# Editing an antibody against a YgiT-type zinc finger protein

The target is the YgiT-type zinc finger protein from *Caldalkalibacillus thermarum*: MFELKANLFFGGSTAELIRQAVQAYKDRVKEEDCPHCGRKMKIDFFEEVIYTNVGDQRVEILVTNIPKHVCHPCERMVENLKLMVAIEEEVDRVIRACLKNREPFPKQIDFLDLIGMGKADLVPTQ

The starting binder is an antibody Fv: VH: QVQLVQSGAEVKKPGASVKVSCETSGYTFTNFGISWVRQAPGHGLEWMGWINPNTGSTNYAQKLQGRVTMTTDTSTSTAYMELRSLRSDDTAVYYCARTLGQRGHIRYWGQGTLVTVSS VL: DIQMTQSPSSVSASVGDRVTITCRASQGVLDKLAWFQHKPGKAPKLLIYAADSLESGVPSRFSGSGSGTDFTLTISSLQPEDFATYYCQQSLSSTQTFGQGTRLEIK

Modelled complex:
């Protein structure tokens, strides 16, 4: 299947097939119940500062619109640590591309832009 | 069976450098980050920084920026912390610890490495 | 940086006592608060994560509570092995910070 589609649609490029398939994938964040009170959690969007170093220079990138489950009455947030690691690695990749191209680092990155979606695509129907 | 085993105690003079090693076992090294935490005599725990072994990306405590370098060697599953331009107030026990990302829970710690900085 | 302030700095108590240690964050950290026990010559030990979740293998006499800025560690019936220094730690920020510690002495 993979190579047949790559040859039919992308001139044999499996990398382009994967890129197009990933860009086409869209889904909603699943509803979750608060583990403490049992109420349905809301999706809030958070900002995170990602720090890294380029030589001796500390680089700070603000990543916006990261969706997280929150129980407001309990003041609890469900942390997706593996997603946060993936975001950090993507920011590092962006920084390395800027260095290679001799471009300034972005001060801010919108997570929704990284995944090609809008907030309405992610938020579960209540 | 997750283990973090650190290098032995060191005595250094002011102005020197120290490099502490942290050899890991019992897990896939590149799947988790390594944090470094120190405790000076009579003081509390101080977070020093963190490294992602998969990318080499680091984040350091601001007060240590420019003096600290954290590295890894994936072929030996070992993390390193180098502190340069040592001062007497850098005398401390230095710990490595495994974390998932910069904000994961710190469940697994090395045994600690005493670094003494004296003239 | 988010600053963590513990109270009291030290406490002296007898075996069987109920001990309460508090931790205040300079800004809200939701439930991203952990408690550690540290004994001389040993590595710190995780007791509580996510404000009130007991780490595996930790005795049930330890409990945590709170959210936002105000957090509490409680030892319901103090045992001789609980002599140690206790630290809170916030992990909402990637620049993690510890409280200054509370030394628990057994009378």
């Amino acid at each position: 299947m993979f190579e047949l589609k790559a040859n039919l649609f992308f001139g044999g490029s499996t990398a382009e097939l994967i890129r197009q398939a990933v860009q086409a994938y869209k889904d909603r964040v699943k509803e979750e119940d608060c583990p403490h009170c049992g109420r349905k959690m809301k999706i809030d969007f958070f900002e995170e500062v990602i720090y890294t170093n380029v030589g001796d220079q500390r680089v700070e990138i603000l990543v916006t619109n990261i969706p997280k489950h929150v129980c407001h009455p309990c003041e609890r947030m469900v942390e997706n640590l593996k997603l946060m690691v993936a975001i950090e690695e993507e920011v590092d990749r962006v920084i390395r591309a800027c260095l290679k191209n001799r471009e300034p680092f972005p001060k801010q990155i919108d997570f929704l832009d990284l995944i090609g979606m809008g907030k309405a695509d992610l938020v579960p129907t209540q | 069976q997750v283990q973090l085993v650190q290098s032995g105690a060191e005595v250094k003079k002011p102005g020197a450098s120290v490099k502490v090693s942290c050899e890991t076992s019992g897990y896939t090294f590149t799947n988790f980050g390594i944090s470094w935490v120190r405790q000076a005599p009579g003081h509390g725990l101080e977070w020093m920084g963190w490294i992602n072994p998969n990318t080499g990306s680091t984040n350091y405590a601001q007060k240590l920026q420019g003096r600290v370098t954290m590295t890894t060697d994936t072929s030996t599953s070992t993390a390193y912390m180098e502190l340069r331009s040592l001062r007497s107030d850098d005398t401390a026990v230095y710990y490595c610890a495994r974390t998932l990302g910069q904000r994961g829970h710190i469940r697994y710690w090395g045994q600690g490495t005493l670094v003494t900085v004296s003239s | 940086d988010i600053q963590m302030t513990q109270s009291p700095s030290s406490v002296s108590a007898s075996v069987g006592d109920r001990v309460t240690i508090t931790c205040r964050a300079s800004q809200g950290v939701l439930d991203k608060l952990a408690w550690f026990q540290h004994k001389p010559g040993k590595a710190p030990k995780l007791l509580i994560y996510a404000a009130d979740s007991l780490e595996s293998g930790v005795p049930s006499r330890f409990s945590g509570s709170g959210s936002g800025t105000d957090f509490t560690l409680t030892i319901s019936s103090l045992q001789p092995e609980d002599f140690a220094t206790y630290y809170c730690q916030q992990s909402l920020s990637s620049t993690q910070t510890f409280g200054q510690g509370t030394r628990l002495e057994i009378k």

HC and LC mark the antibody's heavy and light chains, each numbered sequentially. All structures and binding changes here come from a computational model, not from measurements.

The site spans target strands and helices. The LC meets target Glu75, Arg76 and Met77. HC CDR3 reaches target Glu48, Glu79 and Leu81, while HC CDR2 lies against target Tyr51, Asn53 and Glu89.

Each candidate edits the parent sequence, meaning the best design so far.

## What does LC A50D do in CDR2?

It is predicted to strengthen binding, and joins the parent sequence. LC Ala50 hydrogen-bonds to target Arg76 through its backbone, whereas the aspartate only grazes that residue. The gains appear nearby: LC Leu30 settles against target Glu75, and LC Asp31 hydrogen-bonds to the backbone of target Glu75 and Met77. The benefit may therefore come from a better-seated CDR1.

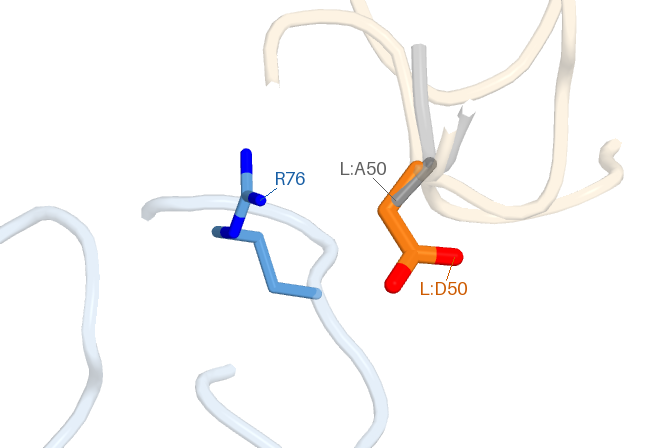
LC A50D beside target Arg76, with the old side chain gray, the new one orange and target residues blue. Throughout, dashed lines are the polar contacts of just the one model drawn; a bond that most other predictions lack is treated as absent in the text.

## How does LC K32W fare in CDR1?

Predicted binding is essentially unchanged, so the parent sequence stays. LC Lys32 rests against target Met77 and hydrogen-bonds to its backbone. Tryptophan instead meets target Lys42, Ile43 and His72 in a different pose, apparently trading one set of contacts for a comparable one.

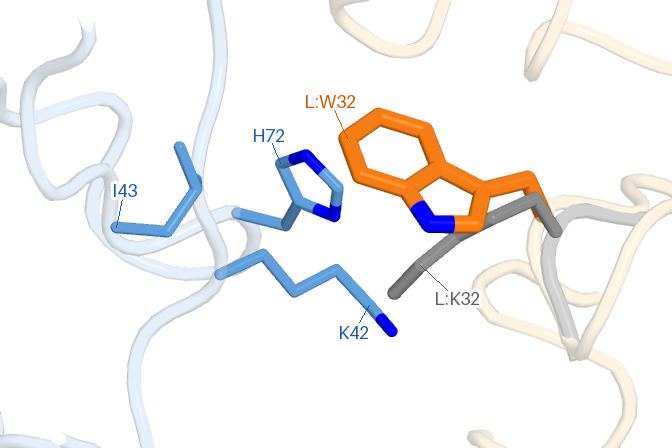
LC K32W with target Lys42, Ile43 and His72, the old binder overlaid on the new pose.

## What comes of HC N59W in CDR2?

This candidate is predicted to bind far more weakly. Both side chains lie against target Tyr51, but HC Thr55 loses its backbone hydrogen bond to target Arg96, and HC Tyr60 leaves target Asn53. The bulky ring may displace its neighbors.

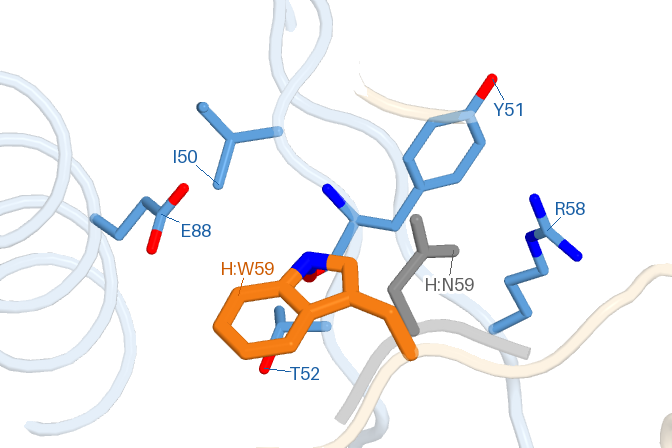
HC N59W near target Tyr51, Arg58 and Glu88.

## How does HC R103Q affect CDR3?

The edit is expected to reduce affinity. In the parent sequence, HC Arg103 forms a salt bridge with target Glu48. Neutral glutamine only brushes target Glu48, Glu79 and their surroundings, suggesting that this acidic patch wants a positive partner. HC Tyr60 also loses a backbone hydrogen bond to target Arg58.

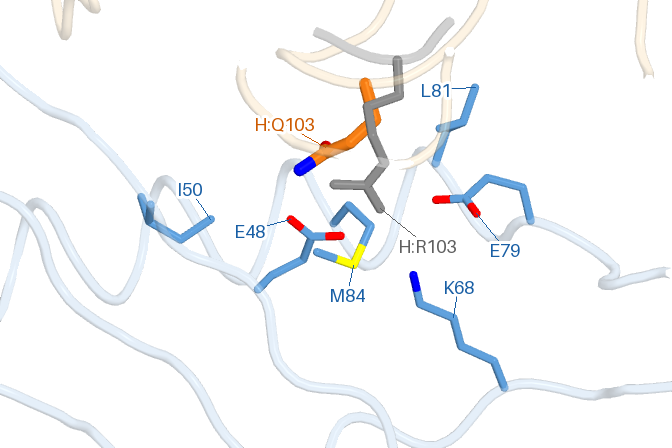
HC R103Q among target Glu48, Glu79, Leu81 and Met84.

## What about a longer polar side chain, HC T55Q?

It is predicted to destabilize the complex. Glutamine keeps this CDR2 threonine's contacts with target Glu89 and Arg96, and adds hydrogen bonds to target Asp92 and the Glu89 backbone. Elsewhere, HC Gln102 gains contact with target Glu88, while HC Tyr60 loses its bond to target Arg58. These contacts do not readily explain the result.

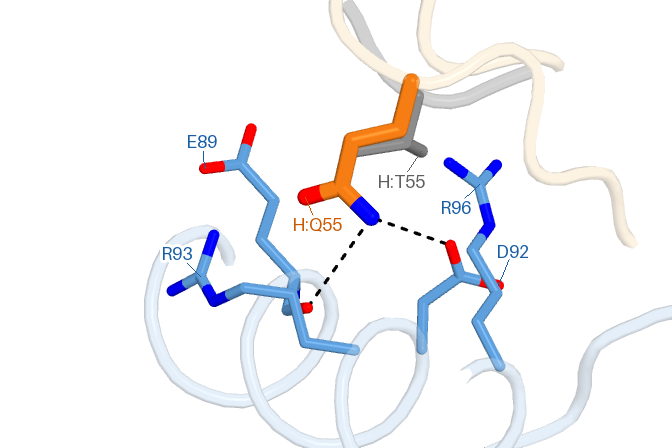
HC T55Q with target Glu89, Asp92, Arg93 and Arg96.

## What happens when LC D31K reverses a CDR1 charge?

Predicted binding is sharply reduced. LC Asp31 forms a salt bridge with target Arg76 and hydrogen-bonds to the backbone on either side. With lysine, the model finds no reliable arrangement of the complex, plausibly because attraction to the arginine becomes repulsion.

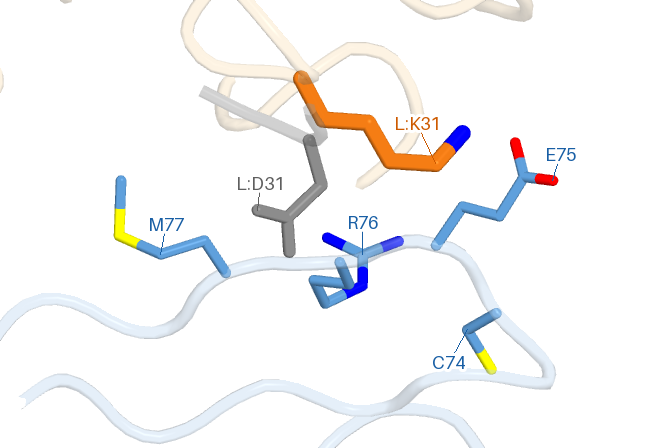
LC D31K with target Cys74, Glu75, Arg76 and Met77.

## And when LC D31E keeps that charge?

This edit is predicted to weaken binding greatly. Glutamate holds none of the aspartate's contacts steadily, the pose shifts, and HC hydrogen bonds to target Asn53, Arg58 and Arg96 disappear. Charge alone seems insufficient: the site probably needs aspartate's shorter reach too.

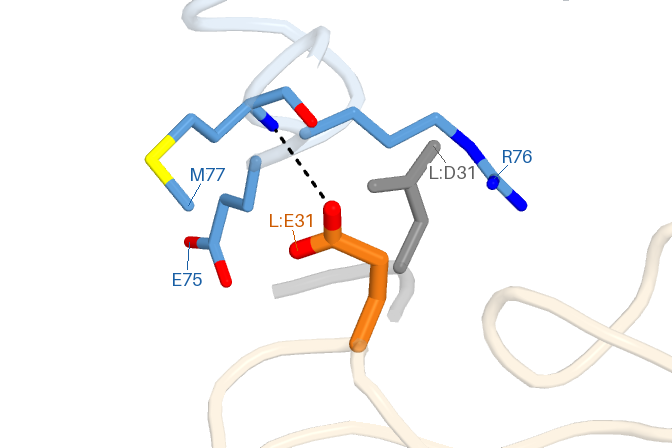
LC D31E beside target Glu75, Arg76 and Met77.

## What does LC S53E change in CDR2?

It is expected to reduce affinity. LC Ser53 has no lasting target contact, and glutamate merely skims target Lys42 in a different pose. The added charge may disturb the docking without finding a firm partner.

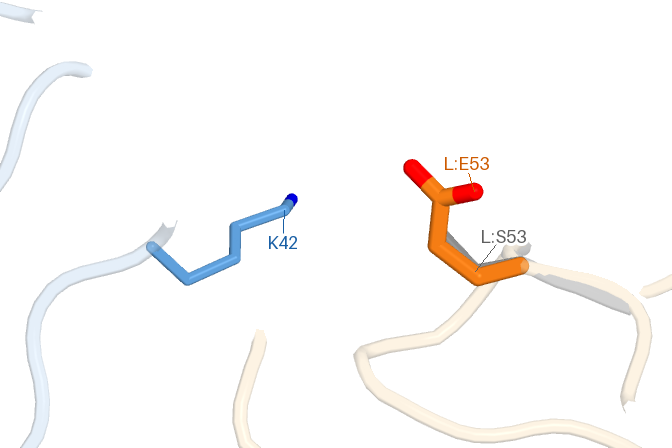
LC S53E and target Lys42, with the old binder superimposed on the new pose.

## How does CDR1 respond to LC L30G?

The candidate is predicted to bind much more weakly. LC Leu30 nestles against target Phe46, Glu75 and Met77, and with glycine the antibody cannot be placed with confidence. Removing the side chain likely costs hydrophobic packing and loosens the loop.

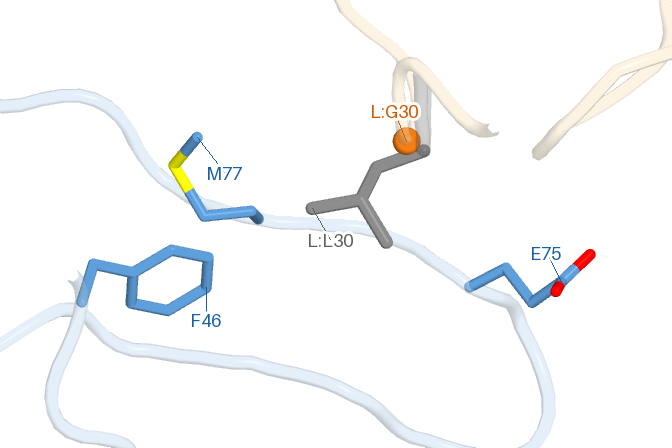
LC L30G overlaid on the earlier pose, with target Phe46, Glu75 and Met77.

## Does swapping isomers with HC L100I matter?

Yes, predicted binding is reduced. HC Leu100 in CDR3 touches target Leu81, whereas isoleucine meets target His72. HC hydrogen bonds to target Asn53, Arg58 and Arg96 are lost too. Branching closer to the backbone may fit this spot poorly despite similar hydrophobicity.

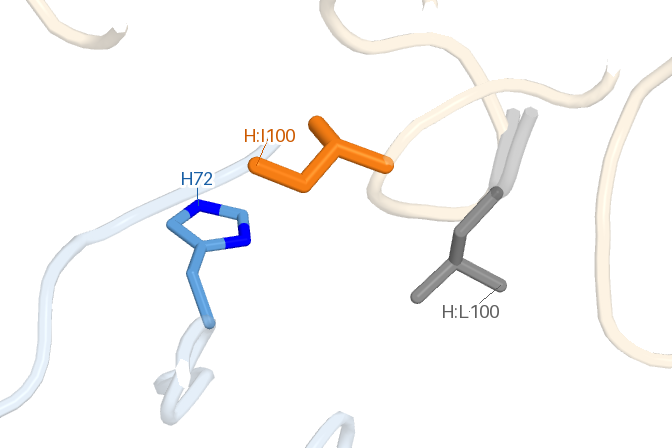
HC L100I with target His72, the old binder overlaid on the new pose.

## What follows from HC R103K in CDR3?

It is expected to enhance affinity and is carried forward. The arginine reaches target Glu48 and Glu79 in the starting design, but pairs only with Glu48 in the parent sequence. Lysine forms salt bridges with both, and HC Asn52 gains a hydrogen bond to target Glu88. Its compact charged tip may fit between the acids well enough to offset the nearby positive target Lys68.

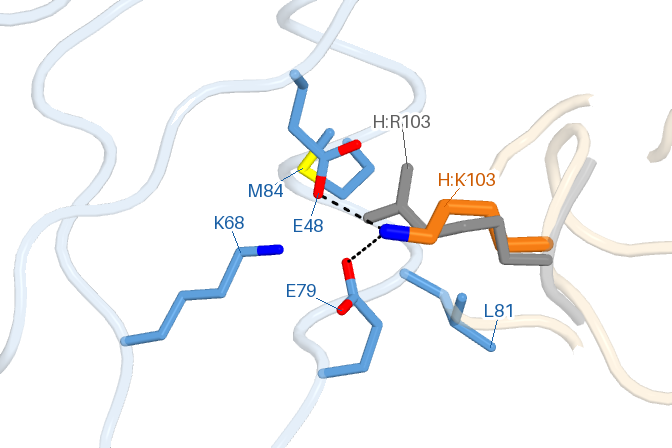
HC R103K among target Glu48, Lys68 and Glu79.

## How about the opposite exchange, LC K32R?

This CDR1 edit is predicted to weaken binding. Arginine lies against target Met77 and hydrogen-bonds to its backbone just as lysine does, so the contacts leave the difference unexplained.

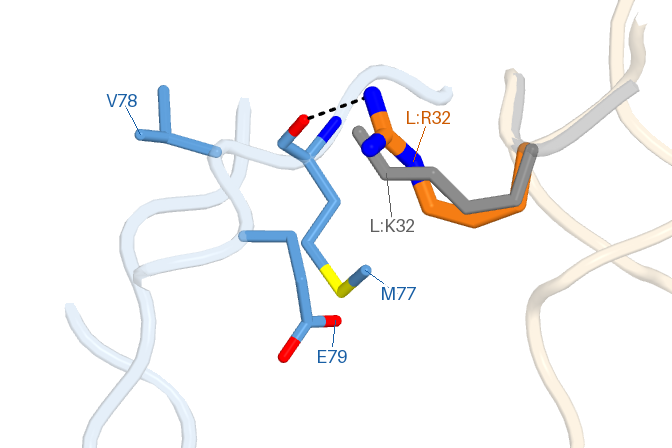
LC K32R beside target Met77, Val78 and Glu79.

## What is the effect of HC W50K in CDR2?

Lysine is predicted to destabilize the complex. HC Trp50 leans on target Glu88, but its replacement finds no steady partner and the pose changes. Although lysine could in principle pair with glutamate, the ring's broad surface seems more useful here.

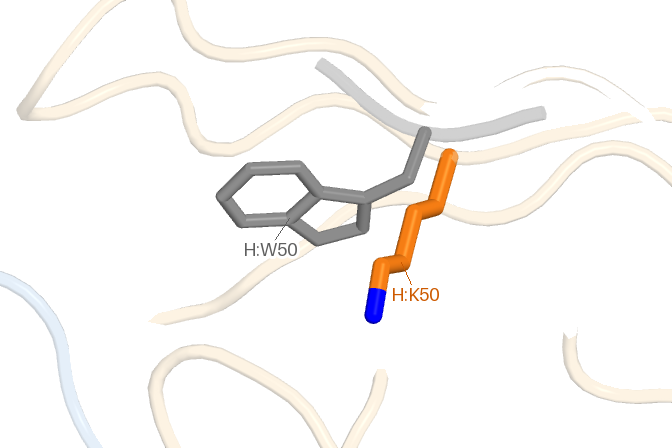
HC W50K, with the old binder superimposed on the new pose.

## Does removing a charge with LC D50N make a difference?

Predicted binding is about the same, and aspartate stays. Both CDR2 side chains make only glancing contact with target Arg76, suggesting that the earlier gain here does not depend on negative charge.

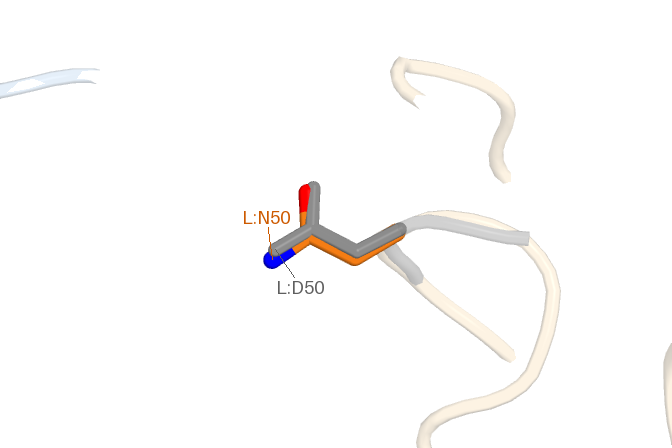
A close-up of LC D50N.

## How does an aromatic ring fare in LC L30Y?

This candidate is predicted to bind more tightly and becomes the parent sequence. Tyrosine keeps leucine's contacts with target Phe46, Glu75 and Met77, and extends to target Val70 and Arg76. The wider packing from CDR1 appears to outweigh a lost hydrogen bond between LC Ser67 and target Glu75.

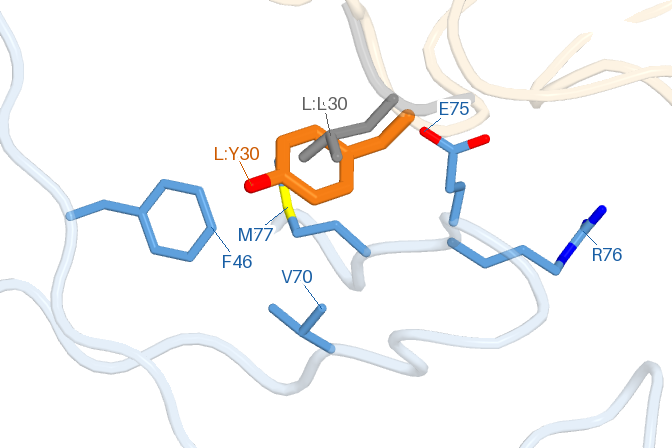
LC L30Y with target Phe46, Val70, Glu75, Arg76 and Met77.

## What if LC Y30R puts a charge there?

Affinity is expected to be greatly reduced. The tyrosine's packing is gone and no convincing pose emerges. Arginine probably suits this partly hydrophobic patch poorly, and may be repelled by target Arg76.

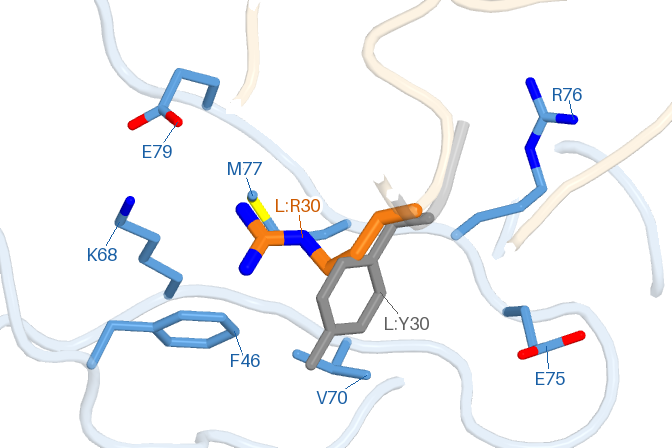
LC Y30R overlaid on the earlier pose, near target Phe46, Val70, Arg76 and Met77.

## The design with LC A50D, HC R103K and LC L30Y

The best design overall carries these edits and is predicted to bind far more tightly than the start, with a confidently modelled interface.

Its sequence is: VH: QVQLVQSGAEVKKPGASVKVSCETSGYTFTNFGISWVRQAPGHGLEWMGWINPNTGSTNYAQKLQGRVTMTTDTSTSTAYMELRSLRSDDTAVYYCARTLGQKGHIRYWGQGTLVTVSS VL: DIQMTQSPSSVSASVGDRVTITCRASQGVYDKLAWFQHKPGKAPKLLIYDADSLESGVPSRFSGSGSGTDFTLTISSLQPEDFATYYCQQSLSSTQTFGQGTRLEIK

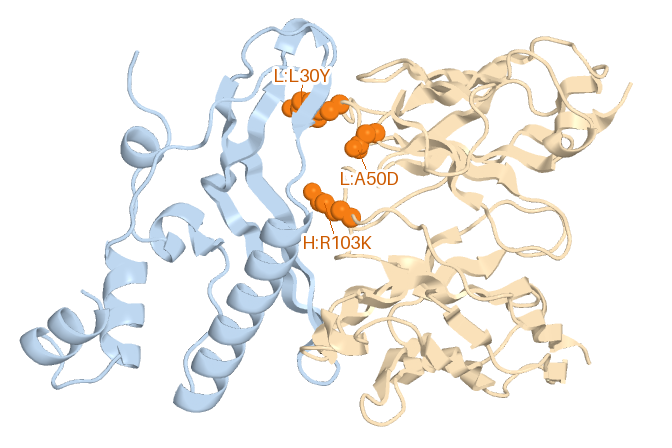
The final complex, with the target pale blue, the binder pale orange and the edited side chains as orange spheres.

## What this target wants

On the LC, the predictions favor a broad aromatic side chain at position 30, covering target Phe46, Val70 and Met77. Beside it they favor LC Asp31, paired with target Arg76, and LC Lys32 against target Met77, though tryptophan does comparably in another pose. Aspartate and asparagine serve about equally at LC position 50.

On the HC, they favor lysine at position 103 between target Glu48 and Glu79, leucine at 100 against target Leu81 and Val85, and tryptophan at 50 against target Glu88. Small polar CDR2 residues supply hydrogen bonds to target Asn53, Arg58, Glu89 and Asp92.

The predictions argue most strongly against glycine or arginine at LC position 30, lengthening or reversing the charge of LC Asp31, and tryptophan at HC position 59. Even mild-looking edits such as HC L100I, HC T55Q and LC K32R reduce predicted binding, as does the added charge of LC S53E. Matching a patch's chemistry appears to pay only when the side chain's length and shape also fit.